Supplementary Note: Sequential single and paired swaps in an antibody Fv directed at argininosuccinate lyase from Jonesia

The target was argininosuccinate lyase from Jonesia, an enzyme that splits argininosuccinate into arginine and fumarate; the chain shown may be only one domain of it. The binder was an antibody Fv, a heavy-chain variable domain paired with a light-chain variable domain. None of the binders described here was made or assayed: structures and binding effects alike are computed predictions. Residues were numbered sequentially along each chain as shown, not by an antibody numbering scheme.

Target sequence: MASTRMTHTRHHAPRKVSVWGGRFRDADAFMTYLDITSREGKPMSSDFLTDVRLGDYNLDAAEAVHGDINAGLIRLSHARSFANAVRAQLPENGKINALYAIYDLDASDVRVVEQSRMQLLGVFDYEVG

Starting binder sequence: VH: QVQLVESGGGVVQPGRSLRLSCAASGFTFKDYWIHWVRQTPDRGLEWVAIIGVSNSVKFYADSVKGRFTISRDNYKNTLYLQMNSLRAEDTAVYFCARQKKDEDSGTGLDYWGQGTLVTVSS VL: DIQMTQSPSTLSASVGDRVTITCRASQSISDRLAWYQQKPGKAPKLLIYKASTLQTGVPSRFSGSGSGTEFTLTISGLQPDDFVTYYCLQGSFPRTFGQGTKVEIK

Predicted starting complex, target first:
Amino acid sequence: MASTRMTHTRHHAPRKVSVWGGRFRDADAFMTYLDITSREGKPMSSDFLTDVRLGDYNLDAAEAVHGDINAGLIRLSHARSFANAVRAQLPENGKINALYAIYDLDASDVRVVEQSRMQLLGVFDYEVG
Amino acid sequence: QVQLVESGGGVVQPGRSLRLSCAASGFTFKDYWIHWVRQTPDRGLEWVAIIGVSNSVKFYADSVKGRFTISRDNYKNTLYLQMNSLRAEDTAVYFCARQKKDEDSGTGLDYWGQGTLVTVSS
Amino acid sequence: DIQMTQSPSTLSASVGDRVTITCRASQSISDRLAWYQQKPGKAPKLLIYKASTLQTGVPSRFSGSGSGTEFTLTISGLQPDDFVTYYCLQGSFPRTFGQGTKVEIK
């Protein structure tokens, strides 16, 4: 397992995975949205955290998918236990092409700004393996 | 001084697996996007994969998707490439390369390792 | 995928010459293009990024220009160490390299 920093937020929830969906022109646009950058006079943050009022989270416990969502879902860590549940929440074909999954996190109470590029698809149980 | 050093290359049979490592030093590894790029004399340079600042953001070339996994350990300052179901066309020198932090162009791979050779043959 | 067509494939020149290498993209990539130099047996070395920005430590005889679909690398006053191979890289997704230009001594 690569180095993992445990989250300090009240949203920590072992064996829960929170999954957001969105649409981005290409993978670089999505990576830029997720990337942690400095802002003038502000702590390090991302456009994702500007949209999704989550606070700090464990970057090492998160995974991203861009492109073919169905193919990408199969390749997520632990996907065997939750991919079908995520697929059931997907909108019609072509509406989203990006997923962001954060493990050990329950984001059900997290507020998302009105114009957010990503929306929570759900919070799912997962099994290691 | 920025350094990237690849290791783990070797000769393997088709269908087997191999894990490459890229040891980073001289910079704050956790802050940078890192790439794997491979090269053959007849096909030139081919981009393979990119990883964001953690294991959360990963993308692959279609030629390796489903077979290769990029990963990083930010405490060990090490990048990995797990290569499964290897094929003859995966034979190449594999480089790790750092993307410039200040630029969103995606084109500035400012430091590269010297490469490690992977040969897939029967 | 965006294809990068690099020309010429081989270029013959003498020390002191001014040479130009071209990369064309199959669709617009704005300024998302870099130029790399590669000596035999070595890793590529970044020369130019964002189409025209010179990388720190690279001699000023190297310059880049272009945007959209057509880009050039110019070497003004070739030196002995410049007779090597050059590649462009486009930064849209997925990344693709040109096939390379070998600069040879005439």

In the starting model, the heavy chain supplied most of the interface. In CDR-H1, heavy-chain W33 lay against target M31, T32 and D35 and hydrogen-bonded to D35. In CDR-H2, I50, V57 and F59 gathered around target M31, with V57 also touching L34 and F59 reaching A27 and H66. Nearby, S54 contacted target L59, while S56 sat against A62 and paired backbone to backbone with A64. Framework K65 rested on target R75. The light chain contributed two CDR-L3 residues and one from CDR-L1: F93 touched target A27, and R95 and R32 each formed a salt bridge with D28. This design was the first template.

Trial 1 tested heavy-chain S56W in CDR-H2. In comparison to the template, the binder carrying S56W showed a predicted loss of affinity for the target. The serine's contact with target A62 and its backbone pairing with A64 gave way to tryptophan contacts with I36, L49, Y57 and L59, and light-chain R32 gained a salt bridge with target D26. The large indole was probably too bulky for a spot that had held a small residue. The template was unchanged.

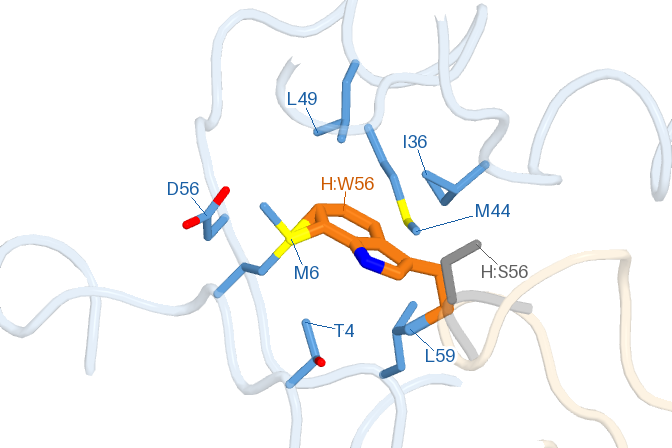
Close-up of heavy-chain S56W, with the old side chain in gray, the new one in orange and target residues T4, M6, I36, M44, L49, D56 and L59 in blue, the old binder being laid onto the new pose. The close-ups each come from a single predicted structure, whose polar contacts are dashed; a bond that most other predictions lack is treated as absent in the text.

Trial 2 combined heavy-chain W33F in CDR-H1 with V57I in CDR-H2. It seemed, by prediction, that the W33F + V57I variant bound the target less strongly than the template. W33 had contacted target M31, T32 and D35, and V57 had contacted M31 and L34, but the model could not place either replacement reliably. Phenylalanine cannot make the tryptophan's side-chain hydrogen bond, which may have contributed, although the pair does not show which swap mattered. The template stayed as it was.

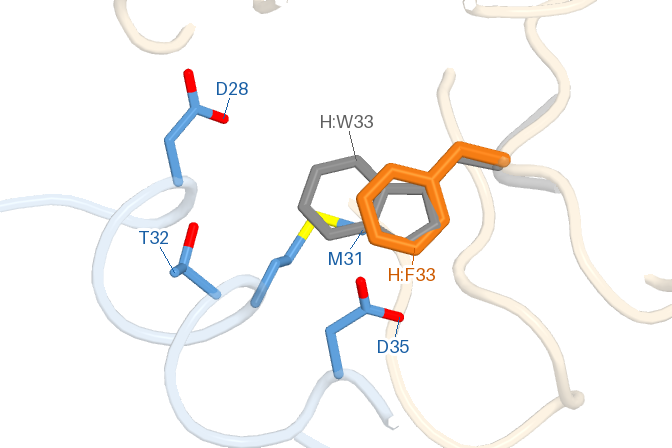
Close-up of heavy-chain W33F, the variant laid onto the earlier design's pose, with target residues D28, M31, T32 and D35.

Trial 3 tested heavy-chain V53L in CDR-H2. V53L: a better binder, by prediction. The valine had only grazed target D35, whereas the leucine settled against it. The likeliest reason is size, since the longer side chain could cover more of the target surface. V53L was carried forward into the new template.

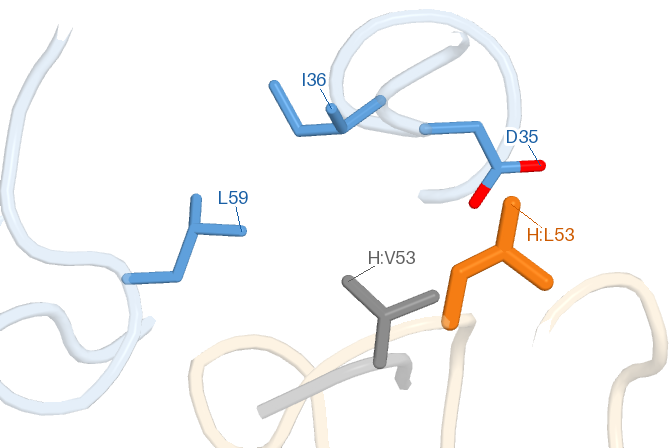
Close-up of heavy-chain V53L with target residues D35, I36 and L59.

Trial 4 tested heavy-chain S54N, one position along the same loop. The S54N variant looked, in the prediction, like neither a better nor a worse binder than the template. Asparagine kept the serine's contact with target L59, while the distant contact between heavy-chain K65 and target R75 disappeared. Both residues are small to medium and polar, which may be why the exchange was tolerated. The template kept S54.

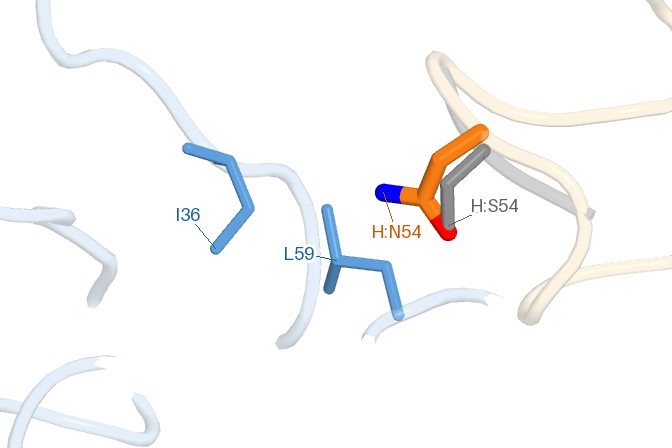
Close-up of heavy-chain S54N with target residues I36 and L59.

Trial 5 moved to the light chain with R95P in CDR-L3. The R95P variant was predicted to associate with the target far less readily than the template. Arginine had formed a salt bridge with target D28; the proline could not be placed with confidence. Proline's rigid ring may have disturbed the loop, beyond the simple loss of charge. The template kept R95.

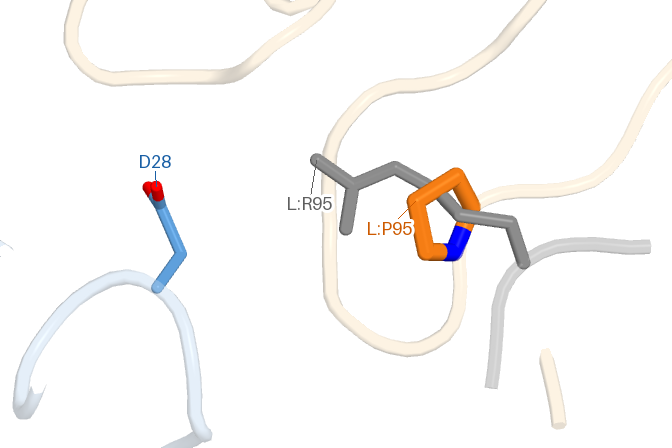
Close-up of light-chain R95P with target residue D28.

Trial 6 paired heavy-chain W33F with light-chain R95S. Variant W33F + R95S was annotated as affinity-preserving, again by prediction. F33 kept the contacts with target D28 and M31 but lost the contact and hydrogen bond to D35, and S95 made no lasting contact in place of the salt bridge with D28. Elsewhere, the side chains of heavy-chain S54 and S56 gained hydrogen bonds to the backbone of target I36, S56 gained another to D35, and the K65 contact with R75 was lost. The new polar contacts may have offset the losses. Neither swap was adopted.

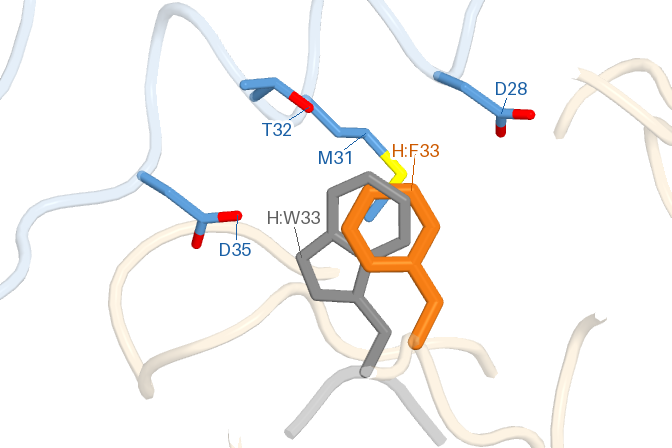
Close-up of heavy-chain W33F, from the variant that also carried light-chain R95S, with target residues D28, M31, T32 and D35.

Trial 7 paired heavy-chain W33F with light-chain F93Y in CDR-L3. In comparison to the template, the binder carrying W33F + F93Y showed a predicted loss of affinity for the target. F33 again touched target D28 and M31 without reaching D35. Y93 stayed against A27 and added a hydrogen bond to D28, but light-chain R95 lost its salt bridge with that same aspartate. Hydrogen bonds from heavy-chain S54 and K65 to the backbone of I36 and R75, and from S56 to that of I36, also appeared. Exchanging a charged contact for a neutral one may have been costly, though the two swaps were not separated. The template was retained.

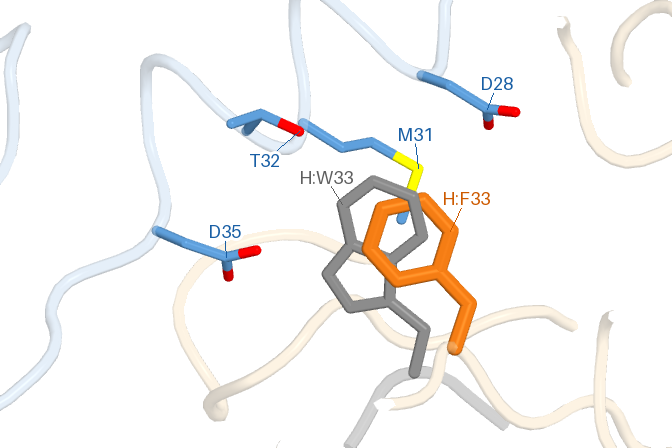
Close-up of heavy-chain W33F, from the variant that also carried light-chain F93Y, with target residues D28, M31, T32 and D35.

Trial 8 tested heavy-chain W33S alone. It seemed, by prediction, that the W33S variant bound the target far less strongly than the template. The tryptophan had covered target D28, M31 and D35 and hydrogen-bonded to D35; no reliable position emerged for the serine. Serine is small and lacks an aromatic ring, so it probably left much of this surface uncovered. W33 remained in the template.

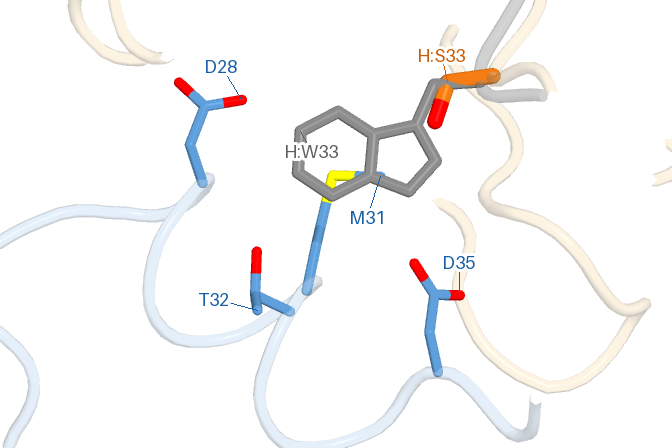
Close-up of heavy-chain W33S with target residues D28, M31, T32 and D35.

Trial 9 tested heavy-chain K58F in CDR-H2. K58F: a worse binder, by prediction. The lysine had made only marginal contact with target A64, and the phenylalanine made no stable contact at all. So small a change in contacts does not explain the result. The template kept K58.

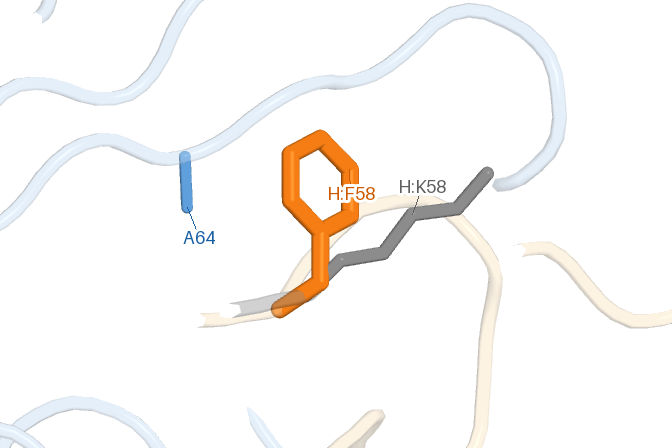
Close-up of heavy-chain K58F with target residue A64.

Trial 10 combined heavy-chain I51L and S56F, both in CDR-H2. The I51L + S56F variant looked, in the prediction, like a far worse binder than the template. I51 had only brushed target M31, while S56 had touched A62 and Y100, hydrogen-bonded to Y100 and paired through its backbone with A64. Neither new residue could be placed dependably. The bulk of phenylalanine at position 56 is a plausible cause, but the pair leaves the share of I51L unknown. Both swaps were dropped.

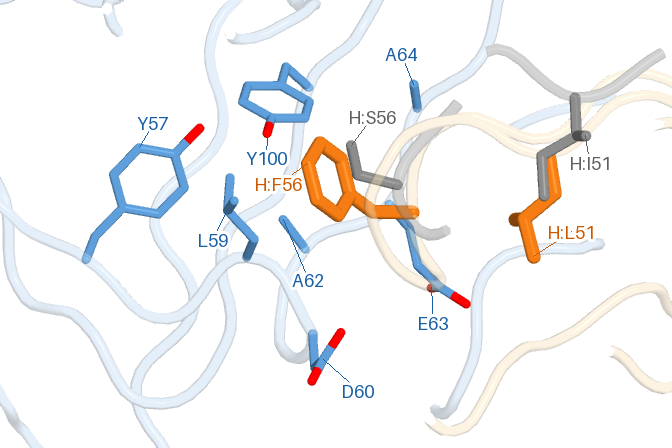
Close-up of heavy-chain S56F and I51L with target residues Y57, L59, D60, A62, E63, A64 and Y100.

Trial 11 tested heavy-chain S56Y on its own. The S56Y variant was predicted to associate with the target far less readily than the template. The same serine contacts with target A62, A64 and Y100 were at stake, and the tyrosine had no trustworthy placement. Tyrosine carries a hydroxyl, as serine does, so its much greater size is the likelier problem. S56 stayed in the template.

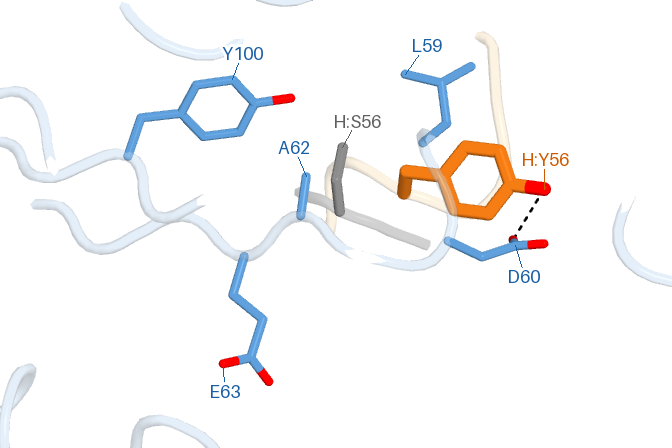
Close-up of heavy-chain S56Y with target residues L59, D60, A62, E63 and Y100.

Trial 12 tested heavy-chain G52P in CDR-H2. Variant G52P was annotated as affinity-enhancing, by prediction. The glycine had scarcely met target M31, whereas the proline contacted both M31 and D35. L53 also reached target T37, and S54 gained hydrogen bonds to D35 through both its backbone and its side chain, while W33 lost its own hydrogen bond to D35. Proline's added nonpolar surface probably helped. G52P joined V53L in the new template.

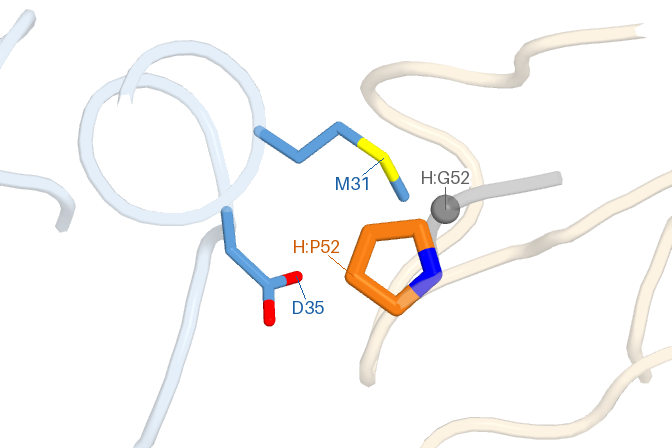
Close-up of heavy-chain G52P with target residues M31 and D35.

Trial 13 combined heavy-chain L53Q in CDR-H2 with K101R in CDR-H3. In comparison to the template, the binder carrying L53Q + K101R showed a large predicted gain in affinity for the target. Q53 kept the leucine's contacts with target D35 and T37 and its backbone hydrogen bond to D35. Position 101 had no stable target contact before or after, and the only new contact was between F59 and target V65. These contacts do not account for so large a gain, nor was either swap isolated. Both entered the new template.

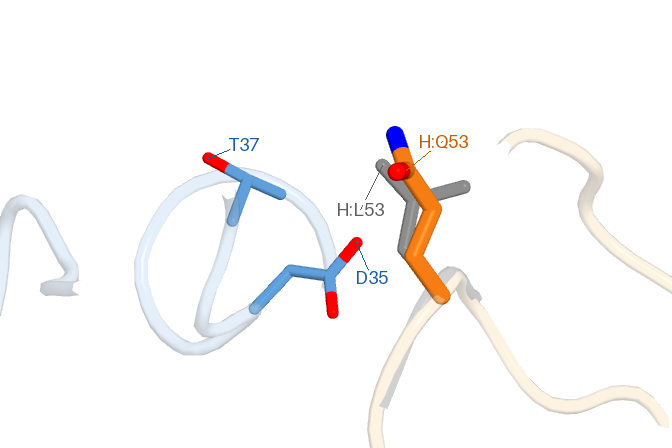
Close-up of heavy-chain L53Q, from the variant that also carried K101R, with target residues D35 and T37.

Trial 14 combined heavy-chain Q53L and S54V. It seemed, by prediction, that the Q53L + S54V variant bound the target far less strongly than the template. Q53 had held target D35 and T37; S54 had hydrogen-bonded to D35 and to the backbone of I36. Neither replacement had a dependable position. Valine cannot make serine's side-chain hydrogen bonds, a likely contributor, though the swaps were not separated. The template kept Q53 and S54.

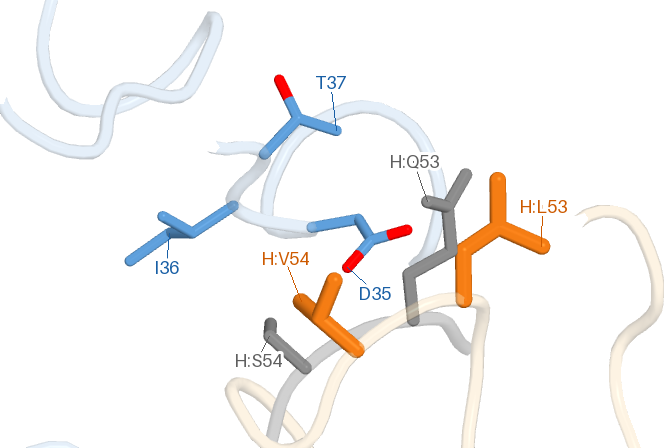
Close-up of heavy-chain S54V and Q53L with target residues D35, I36 and T37.

Trial 15 tested light-chain R95W. R95W: no change in binding, by prediction. The salt bridge with target D28 was replaced by slight contact with D28 and M31, and heavy-chain F59 lost its contact with A27. The tryptophan's large nonpolar surface may have partly made up for the lost charge. R95 was retained.

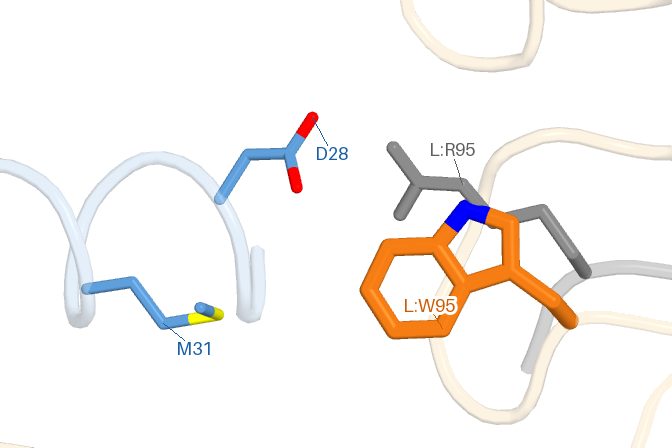
Close-up of light-chain R95W with target residues D28 and M31.

The template after trial 13 was therefore the best design overall. It differed from the start by heavy-chain G52P, V53Q and K101R, and was predicted to bind far better.

Final binder sequence: VH: QVQLVESGGGVVQPGRSLRLSCAASGFTFKDYWIHWVRQTPDRGLEWVAIIPQSNSVKFYADSVKGRFTISRDNYKNTLYLQMNSLRAEDTAVYFCARQKRDEDSGTGLDYWGQGTLVTVSS VL: DIQMTQSPSTLSASVGDRVTITCRASQSISDRLAWYQQKPGKAPKLLIYKASTLQTGVPSRFSGSGSGTEFTLTISGLQPDDFVTYYCLQGSFPRTFGQGTKVEIK

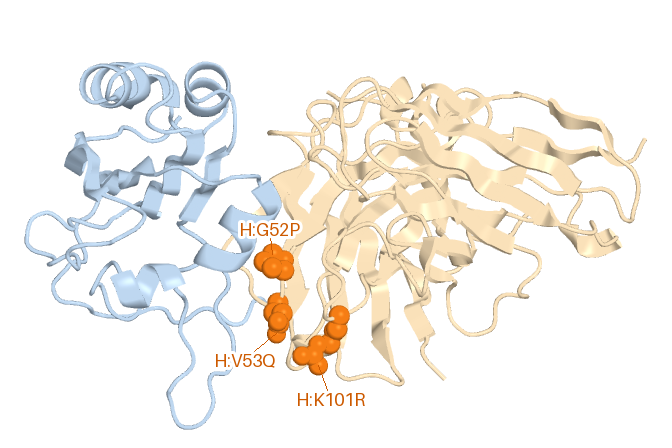
The whole final complex, with the target in pale blue, the binder in pale orange and the side chains that differ from the start shown as orange spheres.

Taken together, the predictions favored a heavy-chain-led interface centered on target M31 and the D35 to T37 loop. Position 33 called for a large aromatic: serine was far worse alone, and phenylalanine held level in one pair but fell behind in two others. Position 52 favored proline over glycine. At position 53, leucine improved on valine, and glutamine came with a further large gain, though K101R accompanied it. Position 54 suited a small polar residue; asparagine matched serine, while valine was tried only in a failing pair. Position 56 needed to stay small, since tryptophan, tyrosine and, in a pair, phenylalanine all scored worse. Phenylalanine was also unfavorable at position 58. I50, V57 and F59 supplied nonpolar contacts around M31; I50 and F59 were never varied, and V57 only within a pair. In the light chain, the R95 salt bridge with target D28 looked useful but replaceable, as tryptophan, and serine in a pair, held level; proline there was the change to avoid.